# Side-chain replacements in a nanobody against a bacterial Mov34/MPN/PAD-1 protein

The target was a bacterial protein of the Mov34/MPN/PAD-1 family.

Target sequence: MIRIPRDQYQAIIEHAQREAPREACGLLGGHGERIERVYPVTNRAELAVEFFAERGLIPPGRDYRPDAPGSIAVERFFMDPEEQFRVLREIERSGLEHLGSYHSHPATEAYPSRTDVELAAFWPNMLLLICSLADPARPVVRAFRVNEGQVSEESILVED

Starting nanobody, numbered sequentially along the chain: QVQLQESGGGLVQAGGSLRLSCAASGSTSNIFEMGWYRQAPGKEREFVAGITTRGSAYYADSVKGRFTISRDNAKNTVYLQMNSLKPEDTAVYYCAVDEIKEFGPGGMIELGDEYWGQGTQVTVSS

Computed backbone of the complex, before any changes:
Amino acid sequence: MIRIPRDQYQAIIEHAQREAPREACGLLGGHGERIERVYPVTNRAELAVEFFAERGLIPPGRDYRPDAPGSIAVERFFMDPEEQFRVLREIERSGLEHLGSYHSHPATEAYPSRTDVELAAFWPNMLLLICSLADPARPVVRAFRVNEGQVSEESILVED
Amino acid sequence: QVQLQESGGGLVQAGGSLRLSCAASGSTSNIFEMGWYRQAPGKEREFVAGITTRGSAYYADSVKGRFTISRDNAKNTVYLQMNSLKPEDTAVYYCAVDEIKEFGPGGMIELGDEYWGQGTQVTVSS
Repeated sequence: MIRIPRDQYQAIIEHAQREAPREACGLLGGHGERIERVYPVTNRAELAVEFFAERGLIPPGRDYRPDAPGSIAVERFFMDPEEQFRVLREIERSGLEHLGSYHSHPATEAYPSRTDVELAAFWPNMLLLICSLADPARPVVRAFRVNEGQVSEESILVED
Repeated sequence: QVQLQESGGGLVQAGGSLRLSCAASGSTSNIFEMGWYRQAPGKEREFVAGITTRGSAYYADSVKGRFTISRDNAKNTVYLQMNSLKPEDTAVYYCAVDEIKEFGPGGMIELGDEYWGQGTQVTVSS
């Protein structure tokens, strides 16, 4: 069971609503199974491949070129690396742990896609929260963990 | 391993200028951000300025408009130009570098190690 303050839970939903039809994304800080703070991060999906190529930041074994077989550069979201770096440092300096990430599905249900499963394997056993706006009047937030390609769901307790 | 060498510290009168430099050597391919921190006697180490590989510069509020950070990626060297120095700028200034260990799908990153220099003293007299 994952615990989250109501104001932080609502912040995920509001971020998803502001960014629709684009995916919102961000990071989660806290301790153990308690999320304490949500950190929005800018989605740079349209600049992902060009951004990394221009800066010489293409990591070994990863293919960010748009036309390569198996490329992940055309994925739904791409977290801004500089914002992400600063957020990860802020989480650490605040005495929190990096618990995982969140993103939105503006048109599909709150369940991990195949790409989401691949992404979660990069941060094994971390939280993955997904906010669905498939029904914009009824946002749905679900929490998952992914281990060796196996998706398990965590219940969410919203705290007042 | 990354090795850091600071230089450029010293004694200066209030209103004066100094330029700090810090060269990184060793295994430098994963360096993502370079920056400066400072620690006055009896105080915690505080952030001063940082600059990413892309050249995006960030400053603490207390130094904005007076300090300028820059880097030479070919030399793995960061510089801090300090103008209009005040006695409250007196501190040991530390160079720091932060690595990214790995980039994942969706632009997610894994942080690498953080390396620190030995520090250089800056003293601003009235």

Every structure and binding outcome described here was predicted by computation, and none was measured.

## The CDR3 loop and its CDR2 flank

The first mutant combined S29F in CDR1 with M108P in CDR3, and it ranked far lower than the starting nanobody. Binder Ser29 had made no lasting contact, whereas Met108 had rested against target Met79, Leu119, Phe122 and Trp123. The mutant could not be placed reliably on the target. Proline lacks methionine's reach and constrains the backbone, which made it the likelier cause, although this pair alone could not separate the two effects. Neither replacement was kept.

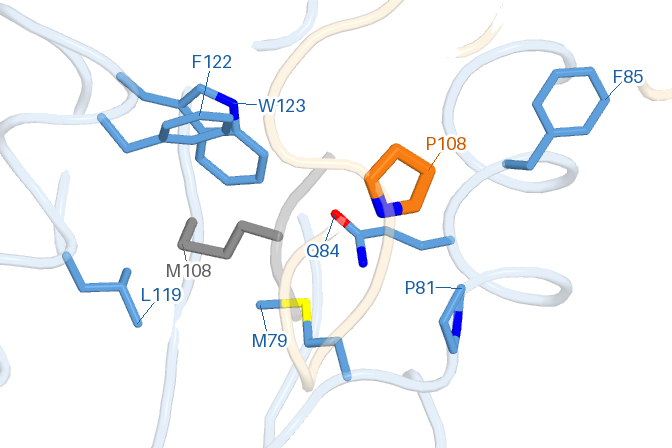
M108P laid onto the earlier design's pose near target Met79, Leu119, Phe122 and Trp123, with the old side chain gray, the new one orange and target residues blue. The close-ups each come from a single predicted structure, whose polar contacts are dashed; only those that persist from model to model count as bonds in the text.

With R54G in CDR2 and E110L in CDR3, the modelled interaction got stronger. Binder Arg54 had formed a salt bridge with target Glu82, but it also lay against the like-charged target Arg55. Glycine hardly reached either. Binder Glu110 had only grazed target Phe122, and leucine now settled against that ring, while binder Met108 lost its contact with target Met79. Relief of charge repulsion, better hydrophobic packing or both could explain the gain. This became the best design so far.

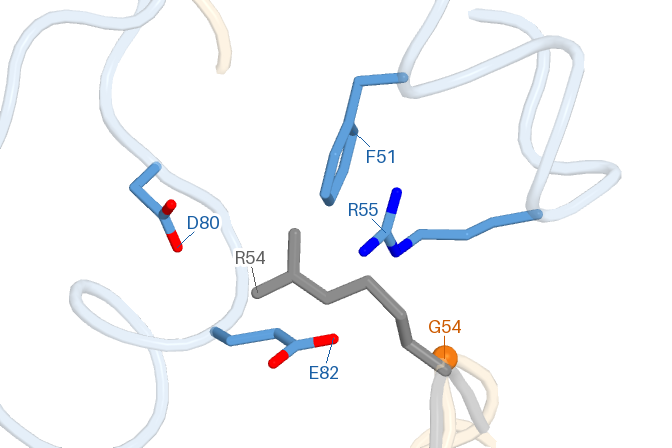
R54G beside target Arg55 and Glu82.

Adding D98N and G106K, both in CDR3, was predicted to boost binding. Binder residue 98 stayed against target Phe85 and exchanged its salt bridge to target Arg89 for a hydrogen bond. Binder Lys106 preserved glycine's main-chain hydrogen bond to target Met79 and added packing against target Phe77, Thr115 and Leu119. Much of a lysine is hydrocarbon, so it plausibly covered surface that glycine had left bare, though neither replacement was tested alone. Both were carried forward.

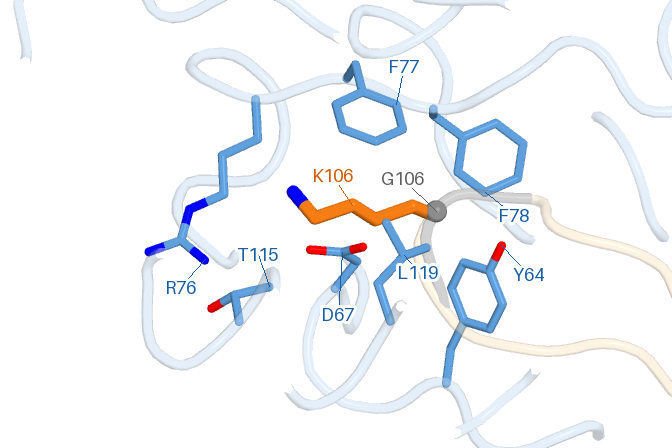
G106K among target residues including Phe77, Thr115 and Leu119.

The modelled interface improved with T53I in CDR2. Binder Thr53 had no consistent partner, and isoleucine only brushed target Arg55, Gly56 and Leu57. Elsewhere, binder Tyr37 gained a hydrogen bond to target Arg89, binder Ser56 a backbone hydrogen bond to target Glu82, and binder Ile100 a contact with target Phe85. The local contacts explained little, so the benefit may have come from a small shift in how the nanobody sat. Ile53 joined the best design so far.

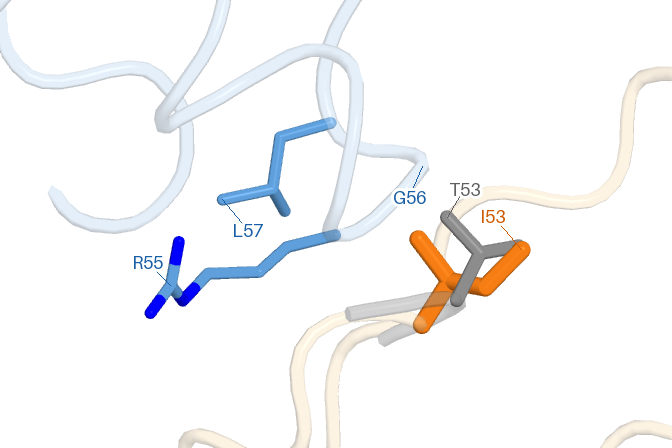
T53I next to target Arg55, Gly56 and Leu57.

## The glutamates of CDR3

The E114F mutant ranked far below the best design so far and was dropped. Binder Glu114 had formed a salt bridge with target Arg89, which phenylalanine scarcely touched. The framework contact between binder Phe47 and target Arg93 also disappeared. An aromatic ring can stack on an arginine, but here it apparently offered no substitute for the charge pair.

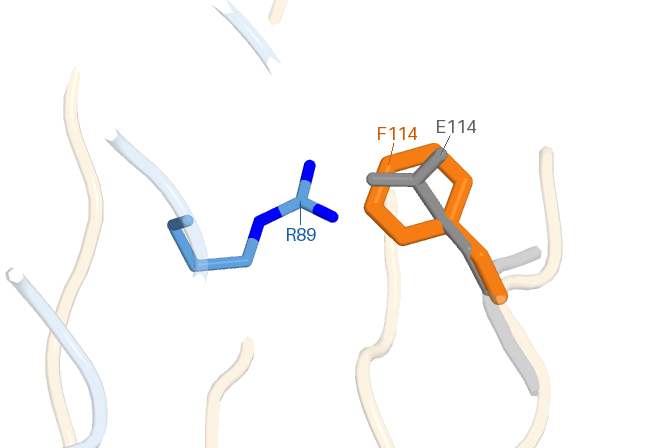
E114F and target Arg89.

E102F made the modelled interaction weaker. Binder Glu102 had paired with target Arg62 and leaned on target Phe122, while phenylalanine made only glancing contact with target Arg62 and Asp63. Neighbouring contacts changed too: binder Met108 traded target Phe122 for Met79, and binder Ile109 lost its backbone hydrogen bond to target Trp123. The glutamate probably helped position the loop, and it was retained.

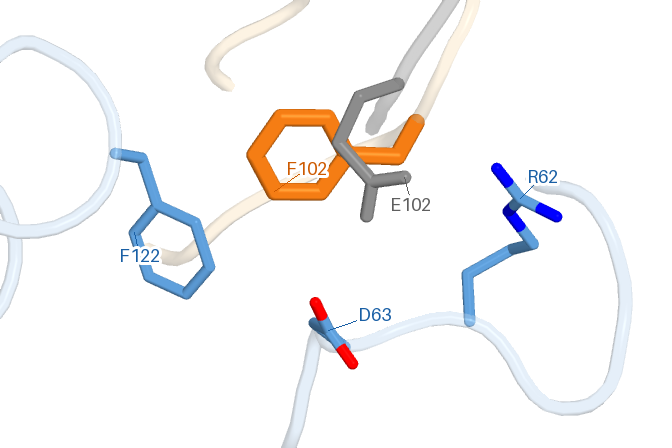
E102F with target Arg62, Asp63 and Phe122.

## Along the target helix from Pro81 to Arg89

When G54S was paired with L111F, the modelled interface deteriorated sharply. Binder Ser54 gained hydrogen bonds to target Glu82, and binder Phe111 touched target Phe85 and Leu88 just as leucine had. However, binder Ile100 came away from target Phe85, and binder Phe47 from target Arg93. The larger ring may have disturbed the surrounding fit, although the serine could not be ruled out. The pair was discarded despite its new hydrogen bonds.

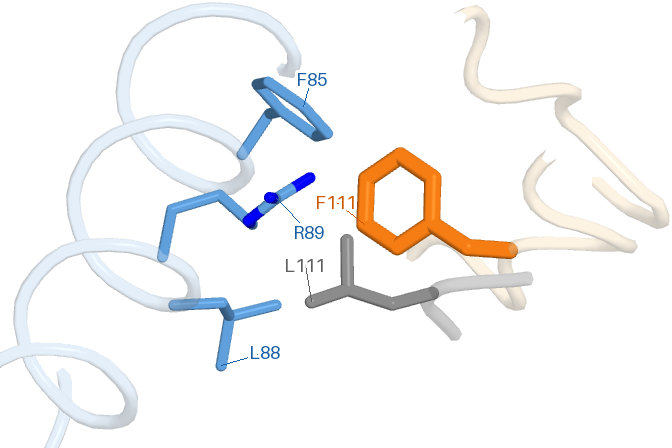
L111F facing target Phe85, Leu88 and Arg89.

I109F together with L111P was predicted to diminish binding greatly. Binder Phe109 kept isoleucine's backbone hydrogen bonds to target Gln84 and Trp123, along with its packing against target Gln84, Phe85 and Leu88. Binder Pro111 gave up leucine's hold on target Phe85 and Leu88, and binder Ile100 also lost Phe85. Uncovering this hydrophobic face of the helix was a likely cost, and extra bulk at position 109 may have added to it. Neither replacement was adopted.

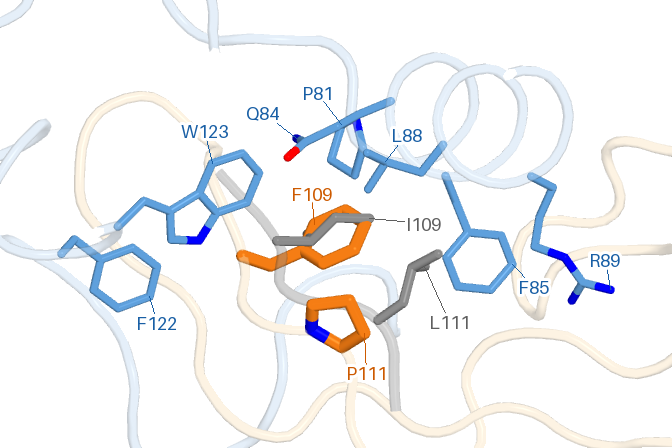
I109F and L111P near target Gln84, Phe85, Leu88 and Trp123.

With E114L, the modelled interaction became much weaker, so glutamate stayed. Leucine found no stable partner in place of the salt bridge to target Arg89, and the backbone hydrogen bond between binder Ile109 and target Trp123 was lost. An aromatic and an aliphatic residue had now both fared badly at binder position 114, suggesting that the negative charge was what mattered.

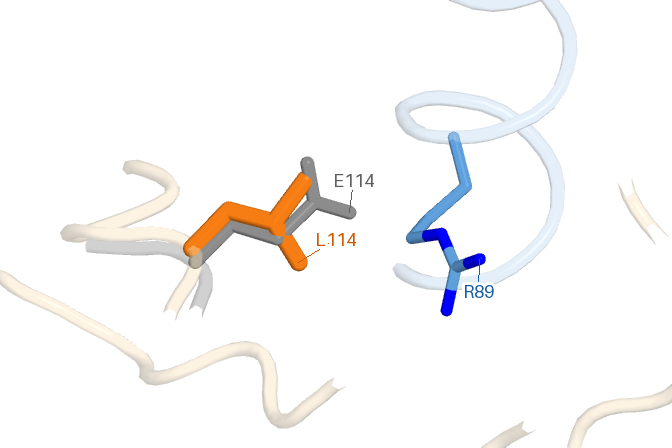
E114L and target Arg89.

The mutant carrying I109V and L111M ranked far lower and was set aside. Binder Val109 preserved the backbone hydrogen bonds, but it now lay against target Pro81 and Gln84 and no longer packed against Phe85 or Leu88. Binder Met111 still contacted both of those, and binder Glu33 gained a salt bridge to target Arg89. Valine is shorter than isoleucine and methionine more flexible than leucine, so the patch seemed to need a particular shape as well as hydrophobicity. Which replacement cost more remained unresolved.

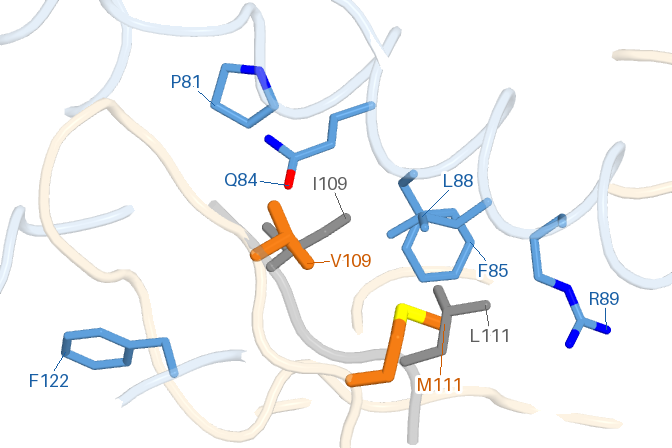
I109V and L111M beside target Pro81, Gln84, Phe85 and Leu88.

## The middle of CDR3

G104D caused a large deterioration of the modelled interface and was not kept. Binder Gly104 had only skimmed target Tyr64 and Phe122, yet with aspartate no dependable binding arrangement emerged. Such light contacts did not explain the loss. The loop may need glycine's backbone freedom here, or it may have no room for a charged side chain.

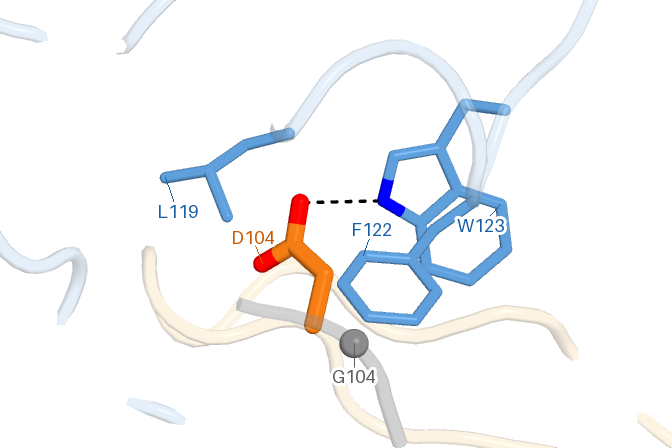
G104D in the vicinity of target Leu119, Phe122 and Trp123.

Predicted binding fell steeply with L111Y. Binder Leu111 had nestled against target Phe85 and Leu88, whereas the tyrosine mutant had no well-defined position on the target. This single replacement showed that position 111 was sensitive in its own right. Read alongside the mutants containing phenylalanine, proline and methionine, it suggested a site closely matched to leucine, which remained in place.

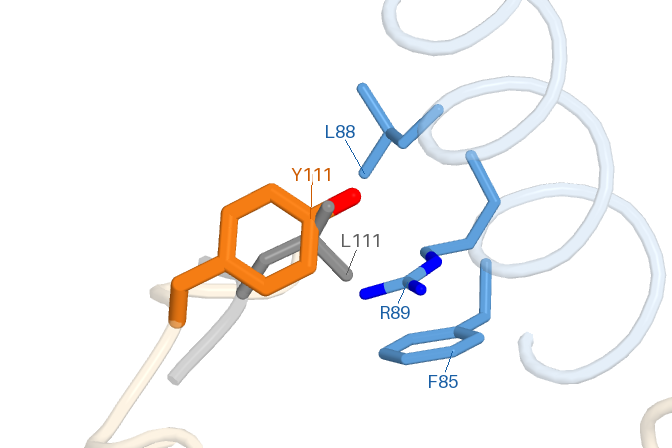
L111Y with target Phe85, Leu88 and Arg89.

Combining E102Y and K106Y gave a mutant that ranked much lower. Binder Tyr102 still touched target Phe122 but lost the salt bridge to target Arg62. Binder Tyr106 kept the main-chain bond to target Met79, lost the one that lysine had by then made to target Tyr64, and added contact with target Thr115 and a hydrogen bond to target Asp116. Removing the glutamate probably contributed, as with E102F, but a rigid ring at position 106 may also have hurt. The best design so far was unchanged.

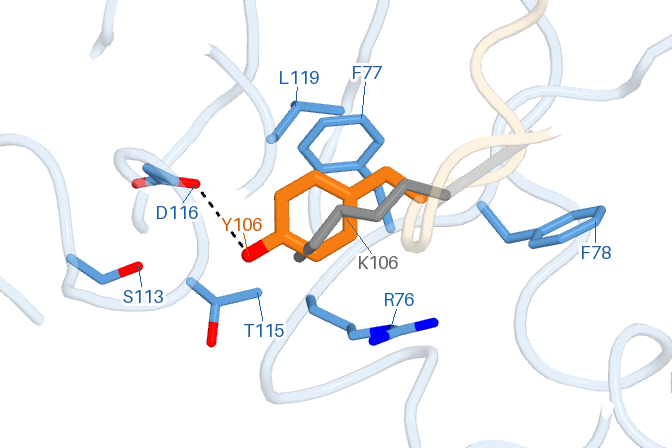
K106Y among target Phe77, Thr115, Asp116 and Leu119.

## Around target Arg86 and Met79

S56Y in CDR2 made the modelled interaction stronger and was carried forward. Binder Ser56 had engaged only target Glu82, through packing and a backbone hydrogen bond. Tyrosine gave up that bond but lay across target Glu82, Glu83 and Arg86 and hydrogen-bonded to the arginine. Target Glu82 also gained a contact with binder Phe32 and a backbone hydrogen bond with binder Gly54. Tyrosine probably suited this charged surface because its ring can cover the hydrocarbon stems of side chains while its hydroxyl meets their polar ends.

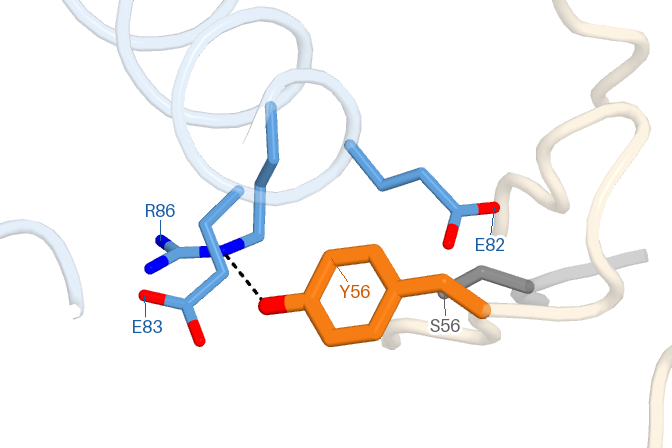
S56Y beside target Glu82, Glu83 and Arg86.

M108P on its own was predicted to diminish binding severely and was rejected. Binder Met108 had been lodged against target Met79, Leu119 and Trp123, and with proline the complex could not be modelled with confidence. Proline was therefore sufficient for a large loss without S29F, presumably by removing hydrophobic packing, distorting the loop or both.

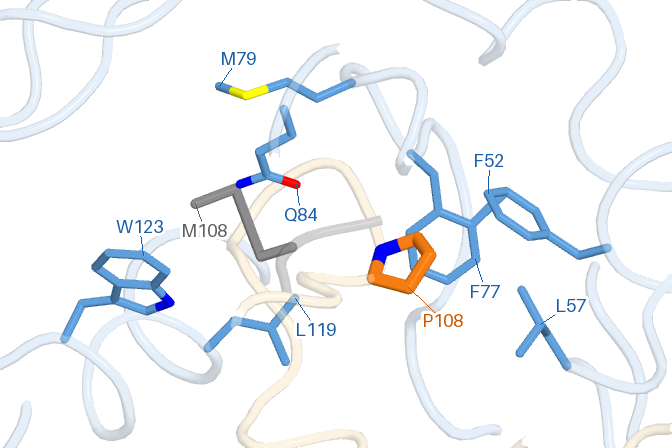
M108P near target Met79, Leu119 and Trp123.

## The interface as a whole

The best design overall carried T53I, R54G, S56Y, D98N, G106K and E110L. It ranked far higher than the starting nanobody, and its interface was predicted with confidence.

Final sequence: QVQLQESGGGLVQAGGSLRLSCAASGSTSNIFEMGWYRQAPGKEREFVAGITIGGYAYYADSVKGRFTISRDNAKNTVYLQMNSLKPEDTAVYYCAVNEIKEFGPKGMILLGDEYWGQGTQVTVSS

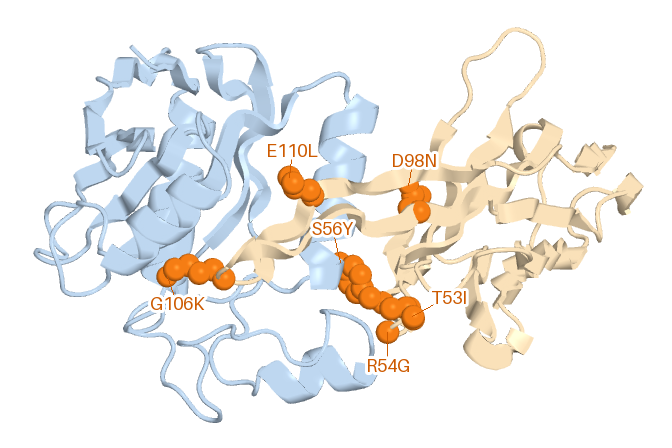
The whole final complex, with the target pale blue, the binder pale orange and the side chains that differ from the start as orange spheres.

The predictions favored a binder whose CDR3 fitted the target's hydrophobic surface closely: Met108 against target Met79, Leu119 and Trp123, and Ile109 and Leu111 against target Phe85 and Leu88. Backbone hydrogen bonds tied this loop to target Met79 and Gln84, and glycine was preferred to aspartate at binder position 104.

Around that core, they favored complementary polar residues. Binder Glu114 paired with target Arg89, and binder Tyr56 covered target Glu82, Glu83 and Arg86. Glutamate was preferred to aromatics at binder position 102, although its salt bridge to target Arg62 was absent from the final model. Isoleucine suited binder position 53, where it ended up against target Leu57. Binder Gly54, Asn98, Lys106 and Leu110 were supported only as members of pairs, with the lysine reaching target Asp116 in the final complex.

The predictions argued against proline at binder position 108, hydrophobic replacements for Glu102 or Glu114, and changes to the size or shape of the Ile109 and Leu111 pair, even ones that looked conservative.